# Editing an antibody Fv against an Acinetobacter excinuclease

Target, an excinuclease from Acinetobacter: MSIQSIKKIVIALALTTSSMASVHAADTIHQFNFQDAVNRAVADGFLDGSVKFYLAGTKSGGKVIEKGLVTNKKTNGFAKSAESSCDHVLRSALIQLQNTAKARGANAVTNLVSFYKSNETRSTTTYDCAKGTAIAGVALKGDIVKF

Starting Fv, with heavy (HC) and light (LC) chains each numbered sequentially: VH: QVQLVQSGAEVKKPGSSVKVSCKASGYTSTSYLVHWVRQAPGQGLEWIGYIDLRDGFTEYNQKFKDKATITADESTNTAYMELSSLRSEDTAVYYCARMRVDRDYWGQGTLVTVSS VL: DIQMTQSPSTLSASVGDRVTITCSASSSLASVHWYQQKPGKAPKLLIYTTSNLASGVPARFSGSGSGTEFTLTISSLQPDDFATYYCHQRNTLQYTFGQGTKVEVK

Backbone model:
């Protein structure tokens, strides 16, 4: 007479959302202040101030005109600091978002997240910038909105 | 108050080079960019490029990429522009500027004359 | 990159005239800026972000436009307004100027 007790542990749902592909090839991921960079781009005249930019969790409401718009920008960072290179790369991304928002009659980009290598990273204060020896890169995803 | 003071006028022979300086003084802002703009006699304004004073990051107008070299010395708050292989069409007034959305600060201009 | 074409290239006007200068861009722009320049002087910012007067600029100056077409208007020309005017864009990393419009005494 042999009784084998197999303990079945029913683990409640492990949500296997596929982790997006691992972060690849960036030497170092930096976090820089988002609003400071936006303010510099406005002050330097690259942005006209008519389109407002909001990181995810910092602004709600408005009419969503386009959801989940992605921009991905790179620049030559060889022999340059991460701060300078990343500031210039973010500027390129913000210019594209401003131009798209204005073309669609919008006045804001909301729910902005970092989207480097298709990985969402949320912050209420910073953006991510990947800086290697030769290349700096910024990817953002956000919603085109009218308030 | 922000002031941009440029080096004096230069007379150069074709094939030589020239280095113009632009020293910023006075009020300090969060803007780090110094732009260079030229104006040939009787002509309009042409943007040459800019430098970020934090670490020397540069952007150039493609037209001037092989003509102009923009550098900076952060410790003296001074930007420089060197023009190489000078030709008579490089004769112009060269301005440095800090371009803000709501206000600009411009140097007095440096006349570079290239003649044989 | 973005080409900026001003019209007219030269304009003869009298004190009191309404003056309109146009600027056409090769691609749609979020905004343009306007500069005034007098001989032997550095350019002076006049209008920023299409329609906003820079500090100290008289109310007779105004700017308007969108897309590829922008205008500078002087409602009643004054003696101090005889100068060359440039439109300028900063919406790309390749800054560009229009070729200029000289406003001269008729």
């Amino acid at each position: 007479m042999s009784i084998q007790s197999i303990k079945k542990i029913v683990i409640a749902l492990a949500l296997t959302t596929s982790s997006m592909a691992s972060v690849h090839a960036a030497d170092t991921i930096h976090q820089f202040n988002f609003q400071d960079a936006v303010n510099r781009a406005v002050a330097d005249g690259f942005l006209d101030g008519s389109v407002k930019f909001y990181l995810a969790g910092t602004k709600s409401g408005g009419k969503v005109i386009e959801k989940g718009l992605v921009t991905n920008k790179k620049t030559n960072g060889f022999a340059k600091s991460a701060e300078s290179s990343c500031d210039h790369v973010l500027r390129s991304a913000l210019i594209q978002l401003q131009n798209t928002a204005k073309a669609r009659g919008a006045n804001a980009v909301t729910n902005l997240v970092s989207f480097y290598k298709s990985n969402e990273t949320r912050s209420t204060t910073t953006y991510d910038c990947a800086k290697g020896t030769a290349i700096a890169g910024v990817a953002l995803k956000g919603d085109i909105v009218k308030f | 108050q922000v002031q941009l003071v440029q080096s004096g006028a230069e007379v150069k022979k074709p094939g030589s080079s020239v280095k113009v300086s632009c020293k910023a003084s006075g009020y300090t802002s969060t803007s780090y960019l110094v732009h260079w703009v030229r104006q040939a006699p009787g002509q309009g304004l042409e943007w040459i490029g800019y430098i970020d004073l934090r670490d020397g990051f540069t952007e150039y107008n493609q037209k001037f990429k092989d003509k102009a070299t923009i550098t900076a010395d952060e410790s003296t708050n001074t930007a420089y522009m060197e023009l190489s292989s000078l030709r008579s069409e490089d004769t112009a007034v060269y301005y440095c500027a800090r371009m803000r959305v709501d206000r600009d600060y411009w140097g007095q201009g440096t006349l570079v004359t290239v003649s044989s | 990159d973005i080409q900026m074409t001003q019209s007219p290239s030269t304009l003869s006007a009298s004190v009191g005239d309404r003056v309109t200068i146009t600027c056409s861009a090769s691609s749609s722009l979020a905004s343009v800026h306007w500069y005034q320049q007098k001989p032997g002087k550095a350019p002076k910012l006049l209008i920023y972000t299409t329609s906003n007067l820079a500090s100290g600029v008289p109310a007779r100056f105004s700017g308007s436009g969108s897309g590829t077409e922008f205008t500078l208007t002087i409602s009643s020309l004054q003696p101090d307004d005889f100068a060359t005017y440039y439109c300028h864009q900063r919406n790309t990393l390749q800054y560009t100027f229009g070729q200029g419009t000289k406003v001269e005494v008729k």

All structures, and all verdicts on whether an edit helps binding, are computed rather than measured.

## Trial 1: HC F57Y

HC F57, in CDR-H2, rests against target T75, S85 and H88. Binding-wise, the F57Y variant is predicted to improve, and the edit is kept. The tyrosine still meets T75 and H88 and now reaches G77, while HC E59 gains a hydrogen bond to target N76. A ring with a polar tip probably suits this partly polar patch.

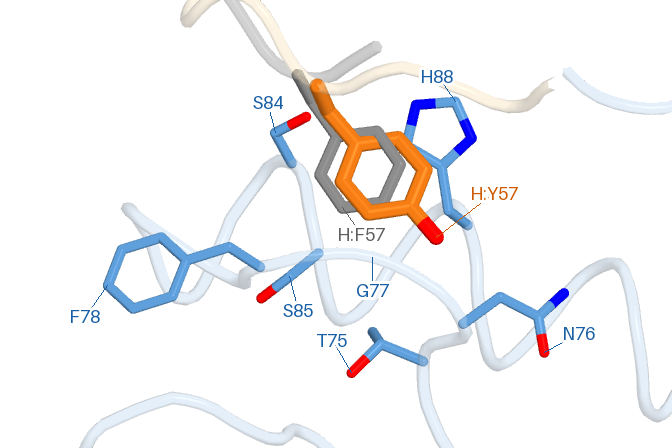
HC F57Y near target T75, G77, S85 and H88, with the old side chain gray, the new one orange and target residues blue. Here and below, any dashes link polar atoms that lie close in one sampled model; the text counts only contacts that most of the models share.

## Trial 2: HC R100E + LC R90Y

HC R100, in CDR-H3, grazes target A43, and LC R90, in CDR-L3, lies against G45. Predicted affinity falls sharply relative to the best design so far. Both replacements make only glancing contacts. Removing two positive charges near target D44 and D48 may be costly, though neither edit is tested alone.

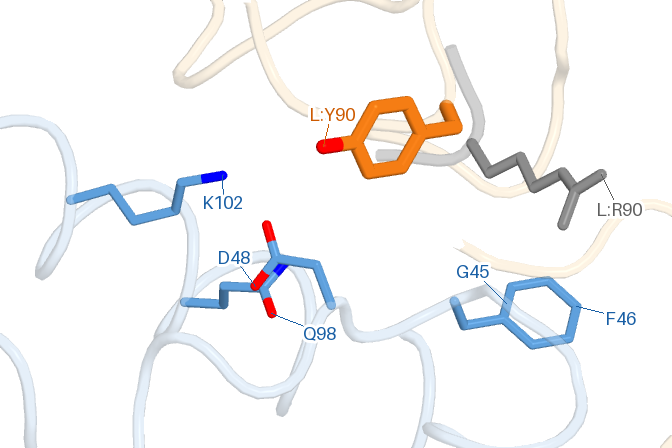
LC R90Y with target G45, F46, D48, Q98 and K102.

## Trial 3: LC N91S + LC L93M

In CDR-L3, N91 brushes target F46, I95, Q98 and N99, while L93 leans on F46 and I95. Swapping in this pair is expected to leave binding about equal, and it is not carried forward. LC S91 hydrogen-bonds to target N99 through its backbone, and LC M93 settles against S92 instead. Gains and losses may cancel.

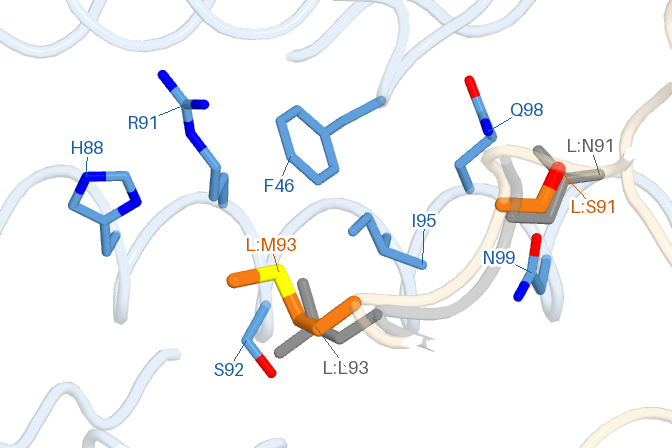
LC N91S and L93M with target F46, S92, I95 and N99.

## Trial 4: LC T92S + LC Y95W

LC T92 skims target I95, and LC Y95 sits against F46. Modelled binding improves, so both edits join the design. The serine remains peripheral, the tryptophan keeps the F46 contact, and LC L93 gains contact with target S92. The larger ring plausibly covers the hydrophobic F46 better, but this pair cannot assign credit.

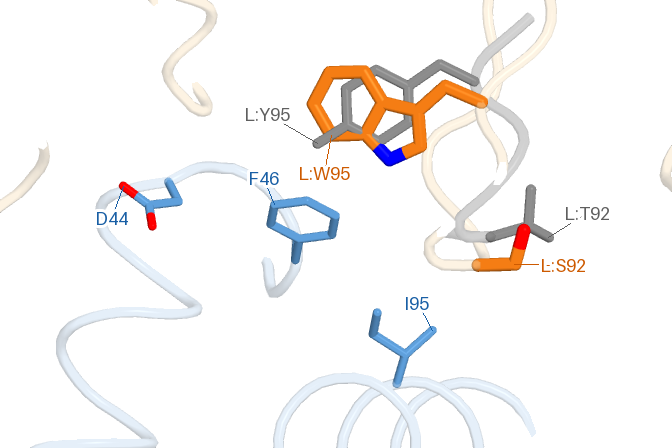
LC T92S and Y95W with target D44, F46 and I95.

## Trial 5: HC Y57Q + HC M99N

HC Y57 now lies across target S84, S85 and H88, and HC M99, in CDR-H3, is at the edge of D44 and G45. Computed affinity drops far below that of the best design so far. HC Q57 contacts and hydrogen-bonds to H88 but leaves both serines, and HC N99 stays marginal. Losing the broad ring may hurt, as may losing methionine's hydrophobic bulk.

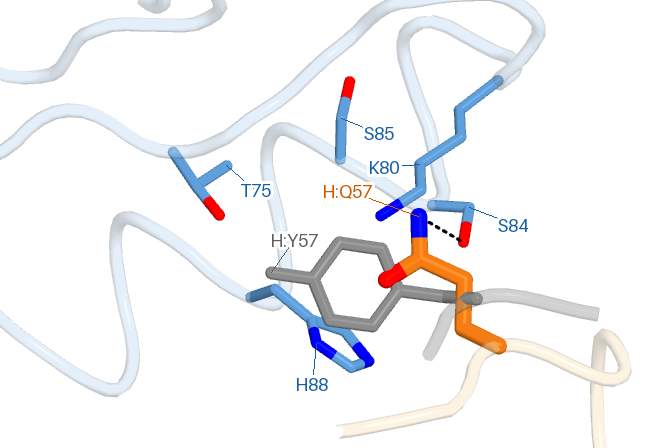
HC Y57Q with target T75, S84, S85 and H88.

## Trial 6: LC S92E

LC S92 only grazes target F46 and I95. Swapping in S92E should give an equally good binder by prediction, and serine stays. Glutamate makes the same faint contacts, suggesting that this side chain is peripheral enough to tolerate a charge.

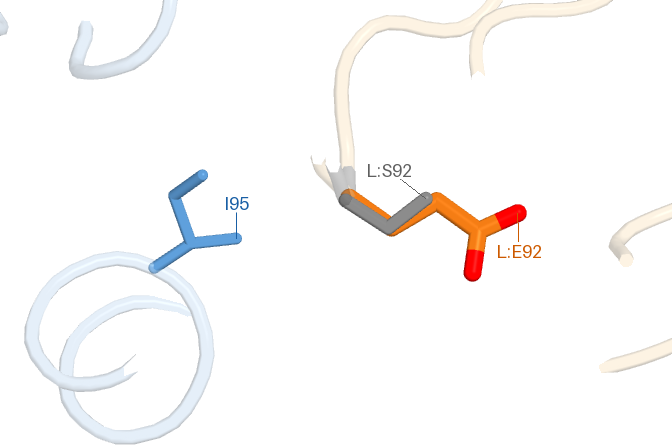
LC S92E beside target I95.

## Trial 7: HC R54K + HC V101K

HC R54, in CDR-H2, is close to the like-charged target R40, and HC V101, in CDR-H3, touches D48. Binding-wise, the variant is predicted to be stronger, and both lysines are kept.

HC K54 forms a salt bridge with target E83. HC K101 lies along V42 and D48, hydrogen-bonds to the D48 backbone and pairs backbone to backbone with A43. Relieved repulsion and a longer, hydrogen-bonding side chain could both contribute.

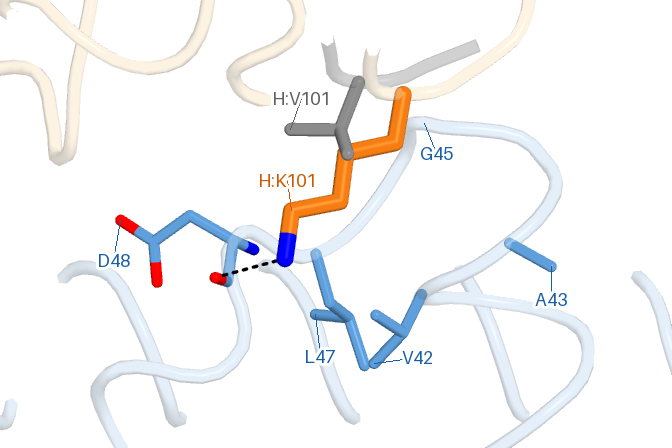
HC V101K with target V42, A43 and D48.

## Trial 8: HC L33R + HC E59T

HC L33, in CDR-H1, nestles against target D44, F46 and H88, while HC E59 hydrogen-bonds to T75. Predicted affinity falls steeply. HC R33 gains salt bridges to D44 and D87 but sits near the positive R91 and loses H88. HC T59 trades its T75 bond for contact with H88. The new salt bridges apparently cannot offset these disruptions.

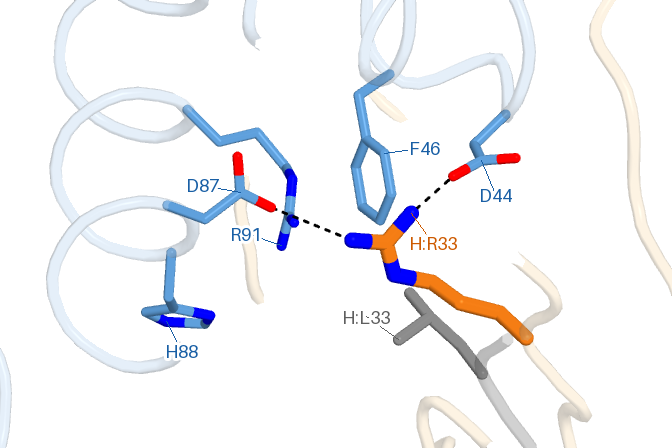
HC L33R with target D44, F46, D87, H88 and R91.

## Trial 9: HC K101Y + LC L93T

HC K101 meets target V42, A43 and D48, and LC L93 fits against F46, R91 and S92. Swapping in this pair yields a weaker predicted binder. HC Y101 still touches V42 and D48 but loses both hydrogen bonds, and the shorter LC T93 makes only slight contact. Either loss could explain the decline.

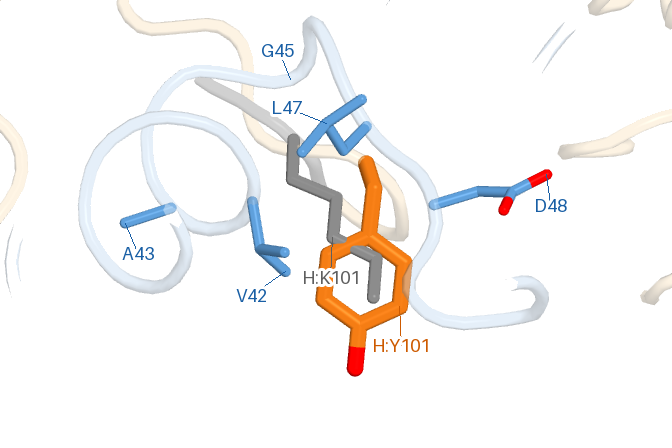
HC K101Y with target V42, A43 and D48.

## Trial 10: LC R90T + LC L93H

LC R90 now skirts target G45, F46 and I95, while LC L93 contacts F46, R91 and S92. Modelled binding is impaired. LC T90 gains a hydrogen bond to the G45 backbone, but LC H93 only brushes target S92. Position 93 may prefer a sizeable hydrophobic side chain, which would fit the earlier tolerance of methionine.

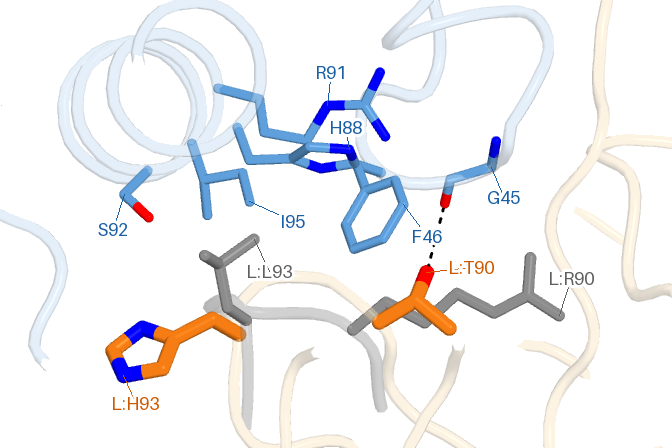
LC R90T and L93H with target G45, F46, R91 and S92.

## Trial 11: HC Y57F + LC W95Y

Both edits restore starting residues. HC Y57 hydrogen-bonds to target T75 and covers T75, S85 and H88, while LC W95 rests on F46. Computed affinity is much lower than for the best design so far. HC F57, lacking the hydroxyl, loses T75 and lies against K80 and H88. LC Y95 retains F46. HC L33, Y50 and D52 also lose interactions with H88, suggesting a wider loosening.

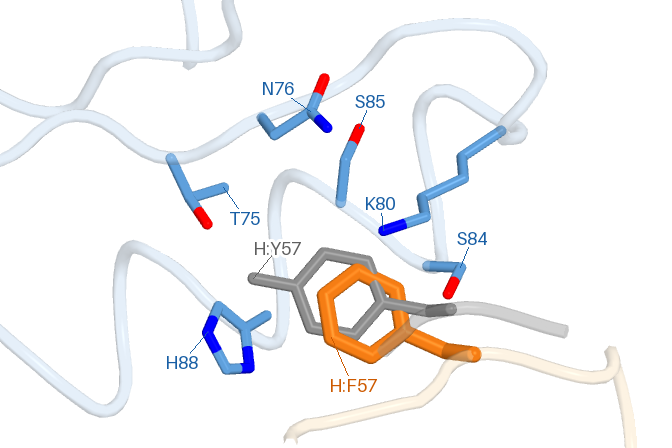
HC Y57F with target T75, K80, S85 and H88.

## Trial 12: HC D52L + HC K101W

HC D52, in CDR-H2, hydrogen-bonds to target H88, and HC K101 spans V42, A43 and D48. Swapping in these hydrophobic residues is expected to weaken binding. HC L52 cannot make the H88 bond and hardly reaches S84. HC W101 holds on to A43 but loses V42 and D48. Both sites probably value well-placed polar groups over bulk.

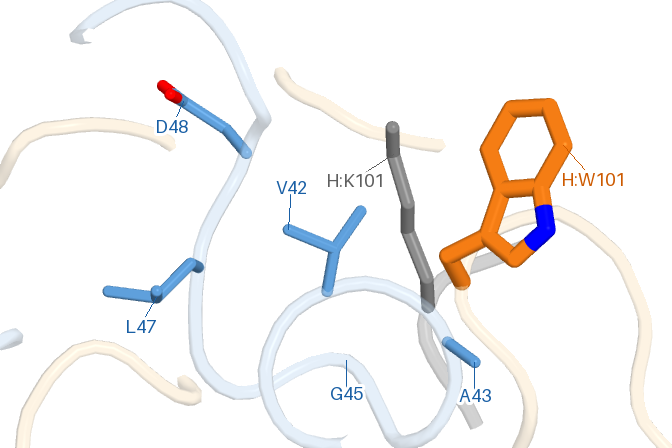
HC K101W with target V42, A43 and D48.

## Trial 13: HC L33I + LC N91Y

HC L33 touches target D44, F46 and H88, and the backbone of LC N91 now hydrogen-bonds to N99. Binding-wise, the variant is predicted to be badly impaired. LC Y91 preserves that bond and adds contact with N99, but HC I33 keeps only D44. Isoleucine branches nearer the backbone than leucine and may fit poorly, although the tyrosine could share the blame.

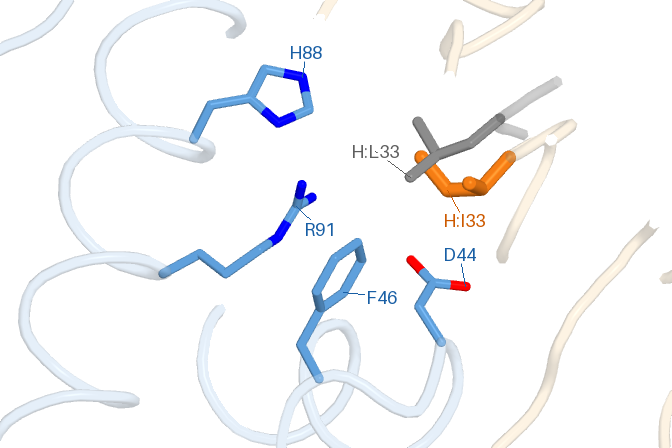
HC L33I with target D44, F46 and H88.

## Trial 14: HC D52H + HC Y57H

HC D52 bonds to target H88, and HC Y57 bridges T75, S85 and H88. Predicted affinity falls. HC H52 finds no stable partner, while HC H57 hydrogen-bonds to K80 and H88 but gives up T75 and S85. The smaller ring seems unable to match tyrosine's reach, and losing the aspartate may add to the cost.

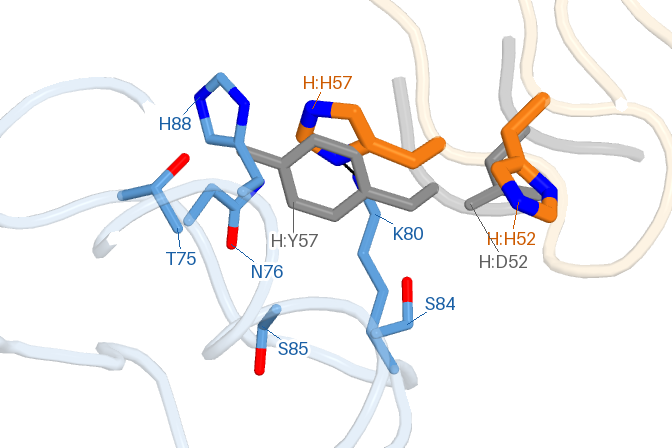
HC D52H and Y57H with target T75, K80, S85 and H88.

## Trial 15: LC W95Y

LC W95 sits against target F46. Swapping in tyrosine alone gives a much weaker predicted binder. LC Y95 still touches F46, so the local contacts do not explain the drop, but HC L33, K54 and G56 lose interactions with target H88, E83 and K80, respectively. Tryptophan may steady the whole binding orientation. It probably drove the gain in trial 4, and its removal could suffice to explain trial 11.

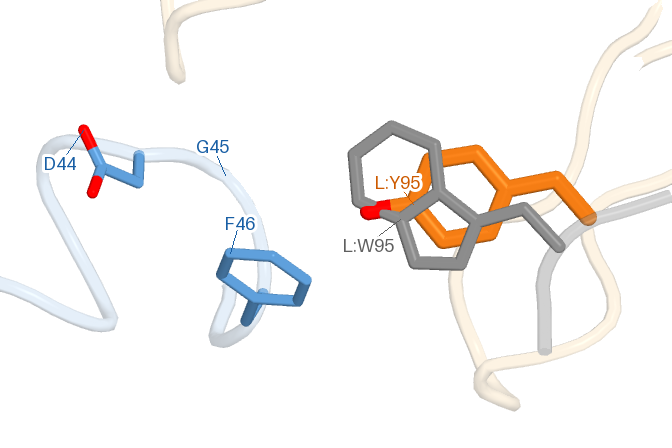
LC W95Y with target D44, G45 and F46.

## Trial 16: HC M99H + LC S92I

HC M99 grazes target D44, and LC S92 grazes F46 and I95. Modelled binding is severely impaired. The complex cannot be placed reliably, so no contacts explain why. Since LC position 92 tolerates glutamate and both variants replacing HC M99 fare badly, the methionine may support CDR-H3, but that remains a guess.

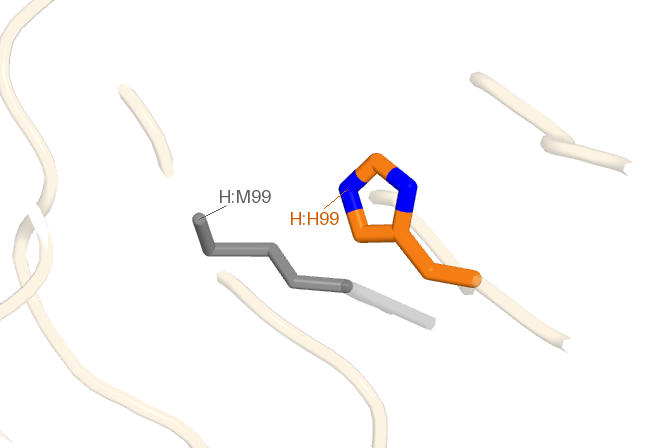
HC M99H, with no target residue close enough to be drawn.

## Trial 17: HC D55N + HC E59D

In CDR-H2, D55 hydrogen-bonds to target S84 and to the side chain and backbone of S81, while E59 bonds to T75. Computed affinity declines. HC N55 merely touches S84, and HC D59 contacts H88 instead of T75. These conservative edits remove a charge and shorten a side chain, which seems enough to break those bonds.

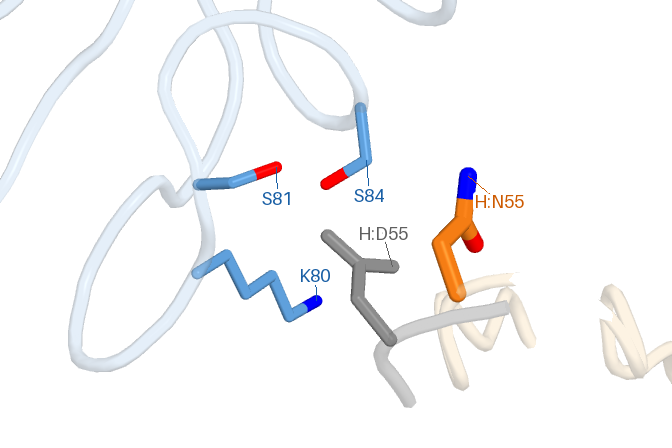
HC D55N with target K80, S81 and S84.

## The resulting design

The overall best comes from trial 7 and carries HC R54K + F57Y + V101K and LC T92S + Y95W. It is predicted to bind far better than the start, with a confidently modelled interface.

Final sequence: VH: QVQLVQSGAEVKKPGSSVKVSCKASGYTSTSYLVHWVRQAPGQGLEWIGYIDLKDGYTEYNQKFKDKATITADESTNTAYMELSSLRSEDTAVYYCARMRKDRDYWGQGTLVTVSS VL: DIQMTQSPSTLSASVGDRVTITCSASSSLASVHWYQQKPGKAPKLLIYTTSNLASGVPARFSGSGSGTEFTLTISSLQPDDFATYYCHQRNSLQWTFGQGTKVEVK

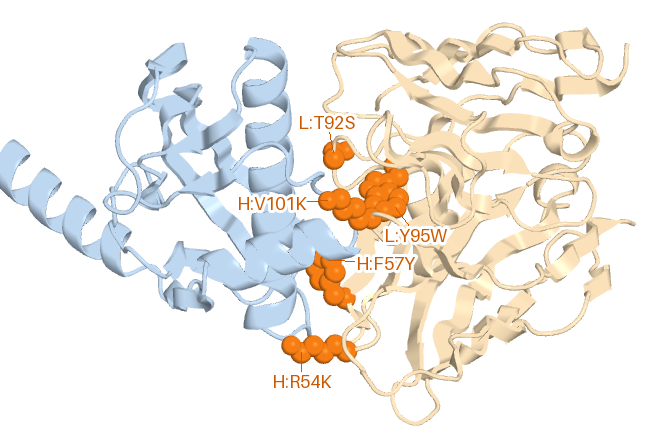
The final complex, with the target pale blue, the binder pale orange and side chains that differ from the start as orange spheres.

## What this target wants

The predictions favor hydrophobic cover around target F46 and H88: tryptophan at LC 95, leucine at HC 33 and LC 93, and tyrosine at HC 50 and 57, the latter also bonding to target T75. LC W95 and HC Y57 have the clearest support, since single edits isolate them.

Around this core, they favor precisely placed polar groups. HC D52 serves target H88, HC D55 serves S81 and S84, and HC E59 reaches T75. Positive side chains suit the acidic spots, with HC K54 at target E83, HC R100 at D44 and HC K101 along V42, A43 and D48.

LC 92 accepts serine or glutamate. The predictions argue against shrinking LC W95 to tyrosine and, less certainly because the edits came in pairs, against replacing HC L33 or M99, removing the CDR-H2 acids or the arginines at HC 100 and LC 90, or placing aromatics at HC 101 or polar residues at LC 93.